Client: Which surface of the target does this nanobody cover?

Consultant: It covers a patch of archease, from the Terrabacteria group, comprising a positively charged strand, an acidic helix end, and neighboring strands and loops. All structures and binding outcomes here are computational estimates, and none has been measured.

Client: The target sequence is: MRTNPGGYRTFDHTADIGLEAWGPTLAEALRAAADGLQALLVRAGPVRERVRRKFNVRAPDVAALTVAWLNELIFAFDVDFLVFRRFEVRAAAPTELTALGYGETVDRSRHQVGTAVKAATYHDLVVAVDPATTRIRVVLDV

The starting nanobody, numbered sequentially rather than by an antibody scheme, is: DVQLQASGGGSVQAGGSLRLSCVASQNIEDFYSLGWYRQVPGSQRERVALIHEGGTDYAGSVEGRFTISRDNAKNSIYLQMNNLKPEDSAVYYCRALTENGYWGQGTQVTVSS

This is the structural model for those sequences.
């Protein structure tokens, strides 16, 4: 799927890294945030769509959902050495996300591992859900 | 569901060797990644070795000493651990991936000085 809605950018935040992401819906903003995290995890080398991973994330509110979502992806990298080329994300409610990630296991001969991200945090966290757009600002502990 | 049975742990003196085995309840060719992990009490599980279509990957602390391998006919993966150090003492787990991830039960490795 060509995913054109939304976007992301990174920024410095003291000794850590910040990630901003946005989209016309909560699901697209969460997908954009996931894409931004992948760009930090793999600095160079194209990621292929060799495998598919399922995600099902529940949380008490949209802020917690955002942090839990990104921490699931950090877990997939840390434990399984998985990186993703793209995601399909559904967020029927601000408390529940389902997703498919399409990617592969890191291959050190083709991929340069990037920033060591320890966790997504609540520090200065913003998740603003408006009728026309959703915006996410999250600090990643590196 | 997928069941993984790890075995082969034990006590050994530093410099010794052990071979861990993990047997899957189904054809291991169905998994896109298989691996060994270890955990010391109070810490997170650490990735030790992976085997996948792109080859193998090892943690830096074990590279050159540990070798992961697979035997598709026996639905098994192995971890050959040579030149063991006390720092290698941990509970070792196997893990297999499809769209989901599955853990085996652990096997204790204890390396004494």
């Amino acid at each position: 799927m060509r995913t054109n809605p939304g976007g992301y950018r990174t920024f410095d935040h003291t000794a850590d890294i910040g990630l901003e992401a946005w989209g016309p819906t909560l699901a697209e903003a969460l997908r954009a945030a996931a894409d931004g995290l992948q760009a930090l995890l793999v600095r160079a080398g194209p990621v292929r769509e060799r495998v598919r991973r399922k995600f099902n994330v529940r949380a008490p509110d949209v802020a917690a959902l955002t942090v839990a979502w990104l921490n699931e992806l950090i877990f997939a990298f840390d434990v399984d050495f998985l990186v993703f080329r793209r995601f399909e994300v559904r967020a029927a409610a601000p408390t529940e996300l389902t997703a498919l990630g399409y990617g592969e296991t890191v291959d050190r001969s083709r991929h340069q591992v990037g920033t060591a991200v320890k966790a997504a945090t609540y520090h200065d966290l913003v998740v603003a859900v408006d009728p026309a757009t959703t915006r996410i600002r999250v600090v990643l502990d590196v | 569901d997928v069941q993984l049975q790890a075995s082969g742990g034990g006590s050994v003196q530093a410099g010794g060797s052990l071979r861990l085995s993990c047997v899957a309840s189904q054809n291991i060719e169905d998994f896109y990644s298989l691996g060994w992990y270890r955990q010391v009490p109070g810490s997170q599980r650490e990735r030790v070795a992976l085997i996948h279509e792109g080859g193998t990957d090892y943690a830096g602390s074990v590279e050159g000493r540990f070798t992961i391998s697979r035997d598709n006919a026996k639905n098994s993966i192995y971890l050959q651990m040579n030149n063991l150090k006390p720092e290698d003492s941990a509970v070792y787990y196997c893990r297999a991936l499809t769209e989901n991830g599955y853990w085996g039960q652990g096997t204790q490795v204890t390396v004494s000085s």

What happens with leucine in place of Glu99, in the binder's CDR3?

Consultant: Glu99 forms salt bridges with target Arg52 and Lys54, plus a backbone hydrogen bond with Lys54. Leucine is predicted to diminish binding greatly, and no reliable pose emerges. This basic strand probably needs the negative charge.

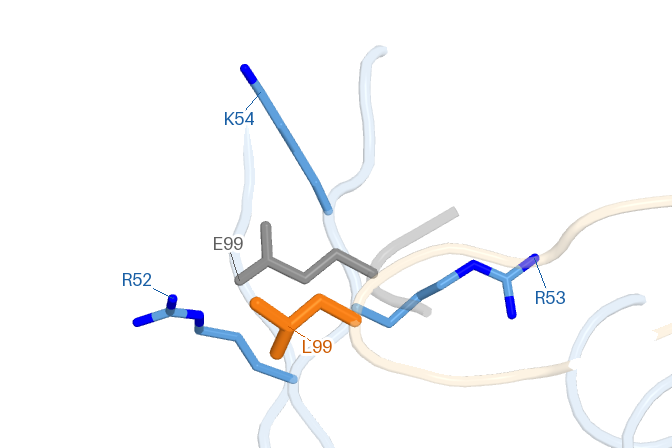
Leucine (orange) in place of Glu99 (gray), with target Arg52, Arg53 and Lys54 (blue). Each close-up shows one of several predicted models, with close polar atoms joined by dashes; some don't hold up in repeat predictions, and the text doesn't count them.

Client: And lysine in place of Arg95?

Consultant: This CDR3 arginine makes a salt bridge with target Asp80, close to target Arg53. The variant is expected to be a much weaker binder, with no dependable pose. Since lysine keeps the charge, arginine's reach or forked hydrogen-bonding tip may be what matters.

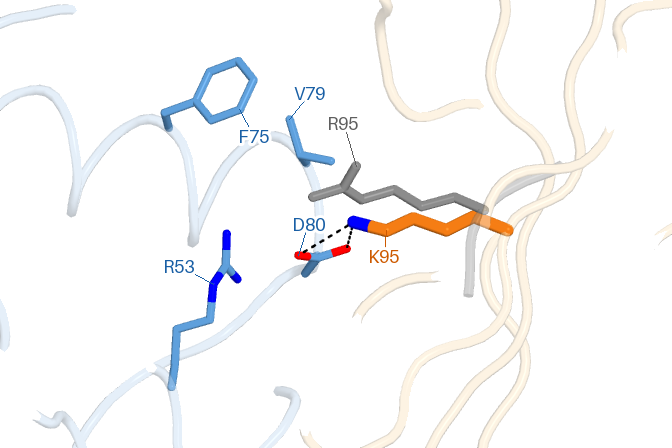
Lysine in place of Arg95, with target Arg53, Phe75, Val79 and Asp80.

Client: What about phenylalanine in place of Tyr32?

Consultant: Tyr32, in CDR1, rests against target Val51 and Leu82. The substitution is predicted to be advantageous and enters the parent sequence, the best design so far. Both contacts remain, binder Leu97 reaches target Leu82, and binder Glu99 gains a backbone hydrogen bond to target Arg53. This nonpolar spot seems to prefer a ring without the hydroxyl.

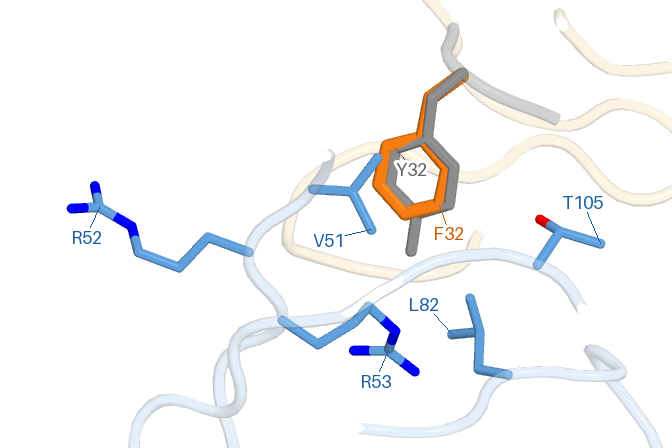
Phenylalanine in place of Tyr32, with target residues including Val51 and Leu82.

Client: How does asparagine in place of Asp57 fare?

Consultant: Asp57, in CDR2, lies against target Phe81 and forms a salt bridge with target Arg108. Asparagine gives a poorer predicted binder. It keeps the Phe81 contact but loses the bridge, which apparently outweighs a new hydrogen bond from binder Tyr37 to target Asp80.

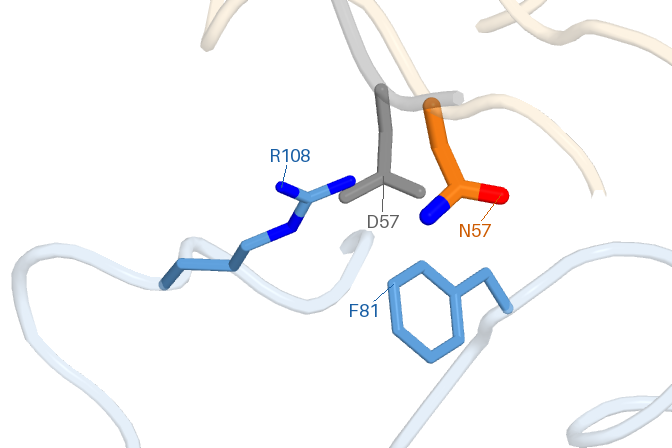
Asparagine in place of Asp57, with target Phe81 and Arg108.

Client: And asparagine in place of Gly54?

Consultant: This CDR2 glycine has no consistent target contact. Asparagine is predicted to boost binding and joins the parent sequence. It hydrogen-bonds to target Arg50, Glu104 and the Thr105 backbone, and touches Asp107. Binder Glu53 trades its salt bridge with Arg50 for hydrogen bonds to Thr105. The gain plausibly comes from this wider polar network.

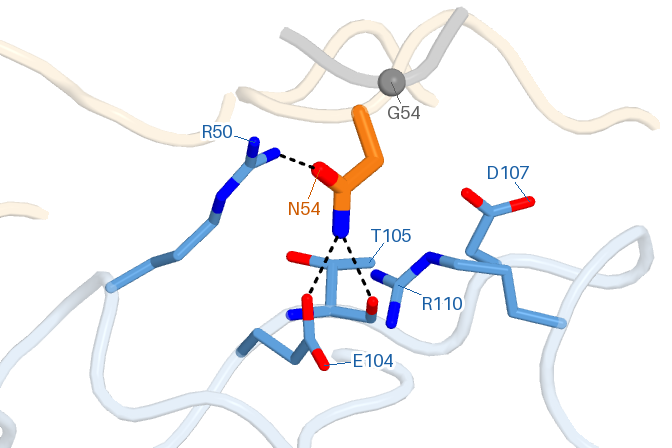
Asparagine in place of Gly54, with target Arg50, Glu104, Thr105, Asp107 and Arg110.

Client: What does alanine in place of Leu97 do?

Consultant: Leu97, in CDR3, sits against target Asp80. Alanine is predicted to diminish binding. It only grazes target Arg53 and Asp80, while binder Phe32 loses contact with Arg53 and binder Glu53 loses its bonds to target Thr105. Leucine may support the surrounding packing in this version of the loop.

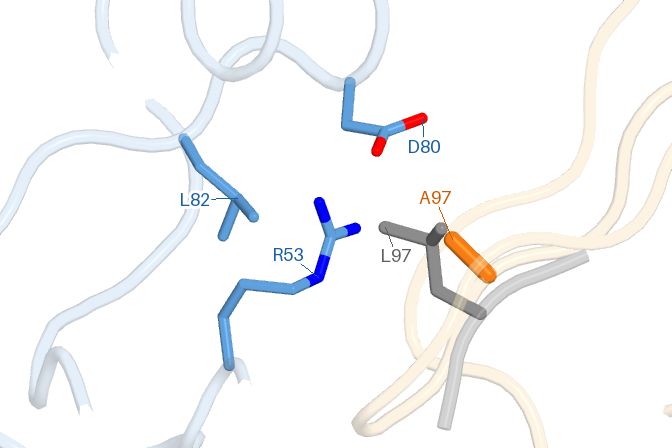
Alanine in place of Leu97, with target Arg53, Asp80 and Leu82.

Client: Suppose a trial combines valine in place of Phe32, glutamine in place of Arg95, phenylalanine in place of Leu97 and serine in place of Asn100?

Consultant: Phe32 touches target Val51, Arg53 and Leu82, Arg95 and Leu97 meet target Asp80, and Asn100 brushes the basic strand. The combination is predicted to be severely damaging and cannot be placed confidently. Losing the Asp80 salt bridge may contribute, but the effects cannot be separated.

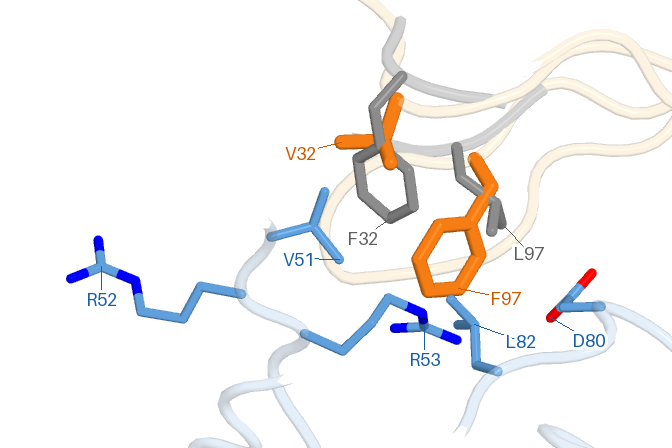
Valine in place of Phe32 and phenylalanine in place of Leu97, overlaid on the parent's pose near target Val51, Asp80 and Leu82.

Client: What about proline in place of Gly101?

Consultant: Gly101, in CDR3, hardly reaches target Arg53. This variant is a far poorer predicted binder. Proline presses against Arg53, but binder Phe32 loses that contact and binder Asn54 loses its bond to target Arg50. Proline's rigidity may suit the loop poorly alongside its present neighbors.

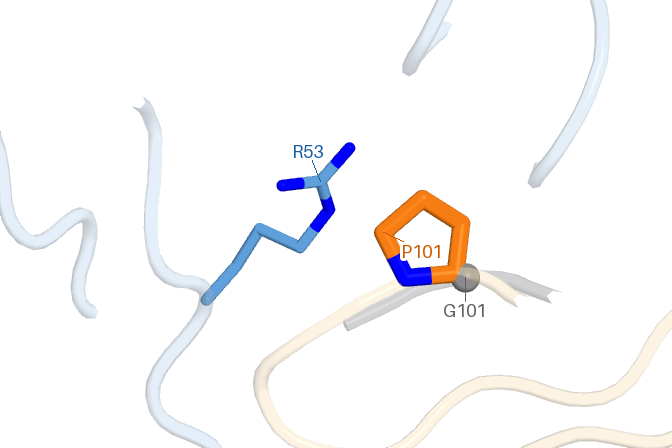
Proline in place of Gly101, with target Arg53.

Client: And aspartate in place of Leu97?

Consultant: The leucine still lies against target Asp80. Aspartate is predicted to diminish binding sharply, leaving no trustworthy pose. Repulsion between the two carboxylates is a likely cause.

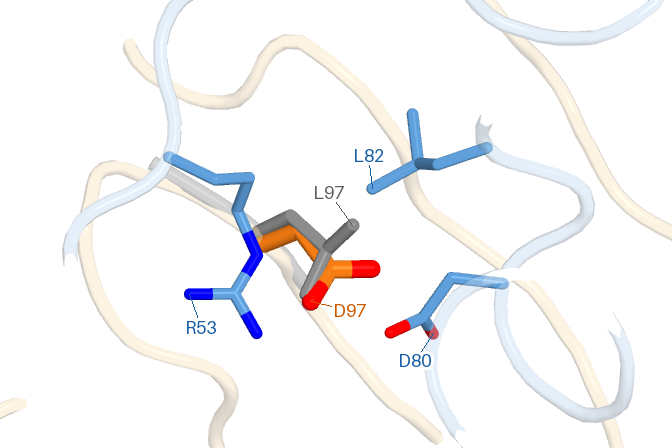
Aspartate in place of Leu97, overlaid on the parent's pose near target Arg53, Asp80 and Leu82.

Client: How about serine in place of Thr98?

Consultant: Thr98, in CDR3, only skims target Arg52 and Arg53. Serine is predicted to be tolerated, with essentially no change, so the parent sequence keeps threonine. Serine makes similarly faint contact, suggesting the methyl group matters little. Elsewhere, some packing is gained and binder Glu99 loses its salt bridge to target Lys54.

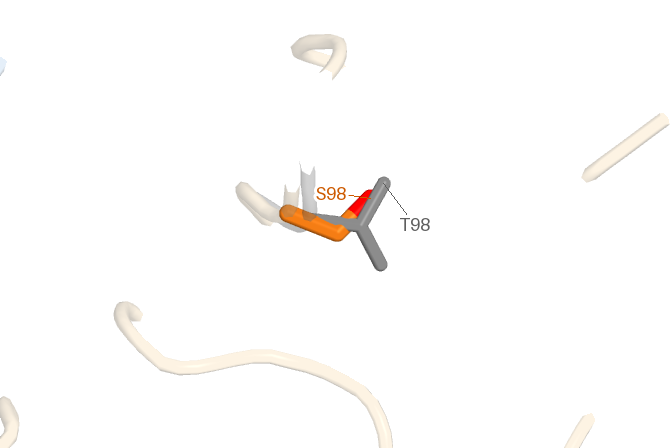
Serine in place of Thr98, with no target residue close enough to draw.

Client: What follows from leucine in place of Phe32, phenylalanine in place of Leu50, glycine in place of Asp57 and lysine in place of Arg95?

Consultant: Phe32 covers target Val51, Arg53 and Leu82, while Leu50, in CDR2, grazes target Asp80, Phe81 and Thr105. Asp57 and Arg95 pair with target Arg108 and Asp80, respectively. The variant is expected to be a far weaker binder, and its placement is uncertain. Lysine at 95 is already predicted to be damaging alone, so it may suffice as an explanation.

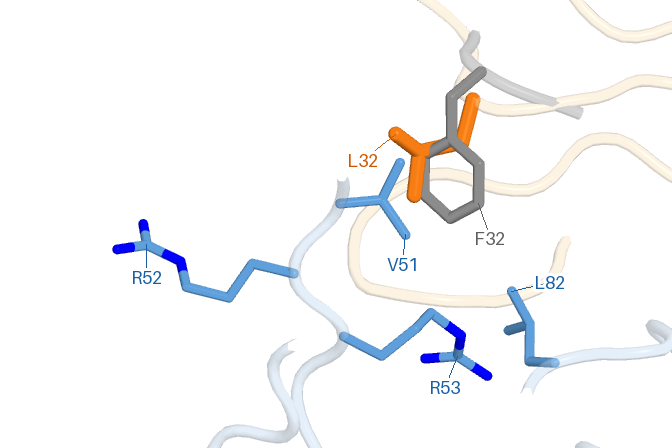
Leucine in place of Phe32, overlaid on the parent's pose near target Val51, Arg52, Arg53 and Leu82.

Client: And phenylalanine in place of His52, isoleucine in place of Asp57, tryptophan in place of Leu97 and alanine in place of Glu99?

Consultant: His52, in CDR2, touches target Thr105, and Leu97 touches target Asp80. The two acids form salt bridges with target Arg108, Arg52 and Lys54. This set is predicted to be highly damaging, with no convincing pose. Removing both acids probably contributes, as their single substitutions suggest.

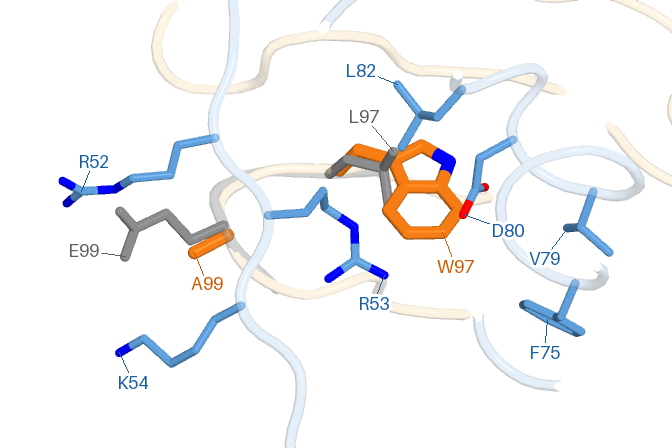
Alanine in place of Glu99 and tryptophan in place of Leu97, overlaid on the parent's pose near target Arg52, Lys54 and Asp80.

Client: What about tyrosine in place of Leu97?

Consultant: Leucine's partner remains target Asp80. Tyrosine makes a much poorer predicted binder. It contacts target Arg53, Asp80 and Leu82, while binder Phe32 loses both Arg53 and Leu82. The larger ring appears to compete with Phe32 for the same surface.

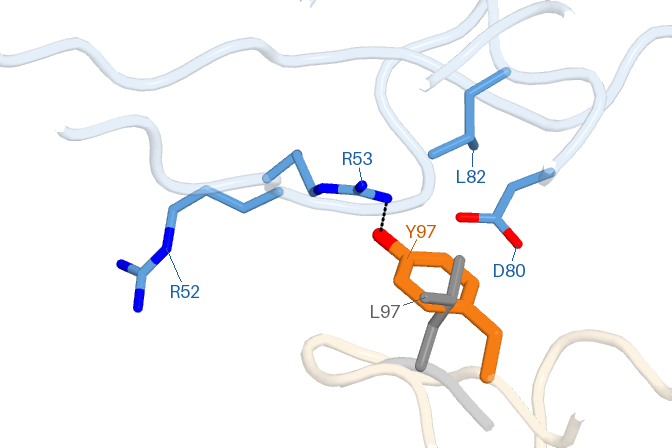
Tyrosine in place of Leu97, with target Arg52, Arg53, Asp80 and Leu82.

Client: And glycine in place of Ser33, alanine in place of Leu97, glycine in place of Thr98 and proline in place of Gly101?

Consultant: Ser33, in CDR1, has no lasting target contact, Leu97 meets target Asp80, and Thr98 and Gly101 brush the basic strand. Together the substitutions are predicted to boost binding, and all enter the parent sequence. Gly33 still lacks steady contact, Ala97 touches Asp80, Gly98 makes a backbone hydrogen bond to target Arg53, and Pro101 rests against that arginine. Binder His52 replaces Glu53 in bonding to target Thr105.

Ala97 and Pro101 are each predicted to be damaging alone, so context seems decisive. The glycines may let the loop settle differently, but no single substitution can take the credit.

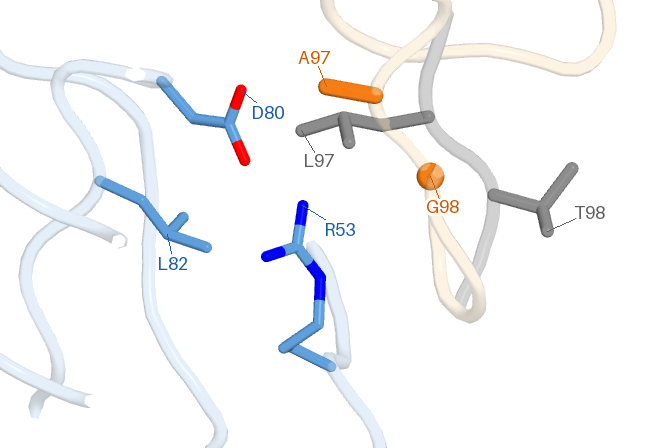
Alanine in place of Leu97 and glycine in place of Thr98, with target Arg53, Asp80 and Leu82.

Client: What happens with tyrosine in place of Phe32, glutamine in place of Glu99, lysine in place of Asn100 and glutamate in place of Pro101?

Consultant: Phe32 touches target Val51 and Leu82. Glu99 engages target Arg52 and Lys54, Asn100 grazes that lysine, and Pro101 meets target Arg53. The variant is expected to be a much weaker binder, without a reliable pose. Neutralizing Glu99 and adding lysine beside a basic strand are plausible causes, though neither is isolated here.

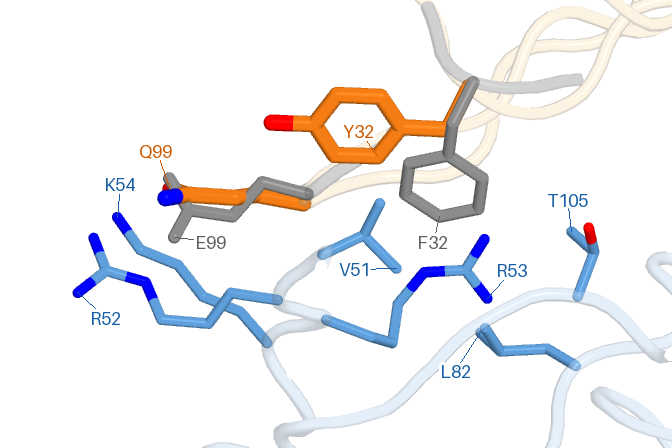
Tyrosine in place of Phe32 and glutamine in place of Glu99, overlaid on the parent's pose near target Val51, Arg52, Lys54 and Leu82.

Client: Which design comes out best overall?

Consultant: The one carrying Phe32, Gly33, Asn54, Ala97, Gly98 and Pro101 is a far better predicted binder than the start, with a confidently modelled interface. Its sequence is: DVQLQASGGGSVQAGGSLRLSCVASQNIEDFFGLGWYRQVPGSQRERVALIHENGTDYAGSVEGRFTISRDNAKNSIYLQMNNLKPEDSAVYYCRAAGENPYWGQGTQVTVSS

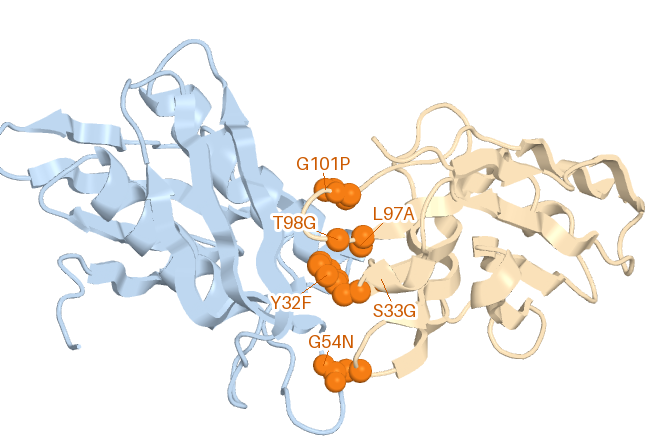
The final complex, with the target pale blue, the binder pale orange and side chains that differ from the start as orange spheres.

Client: What does this target want from a binder?

Consultant: The predictions favor matched charges: glutamate at binder position 99 beside target Arg52 and Lys54, arginine at 95 for target Asp80, and aspartate at 57 for target Arg108. They also favor phenylalanine at 32 on target Val51 and Leu82, and asparagine at 54 bonding to target Glu104 and Thr105. Ala97, Gly98 and Pro101 are favored as a set with Gly33. Binder framework residues Tyr37, Arg47 and Trp103 contact the target around Asp78, Val79 and Phe81, though no trial varies them.

The predictions argue against neutralizing the acids at 57 and 99, putting lysine at 95, placing aspartate or tyrosine at 97, or introducing Ala97 or Pro101 alone.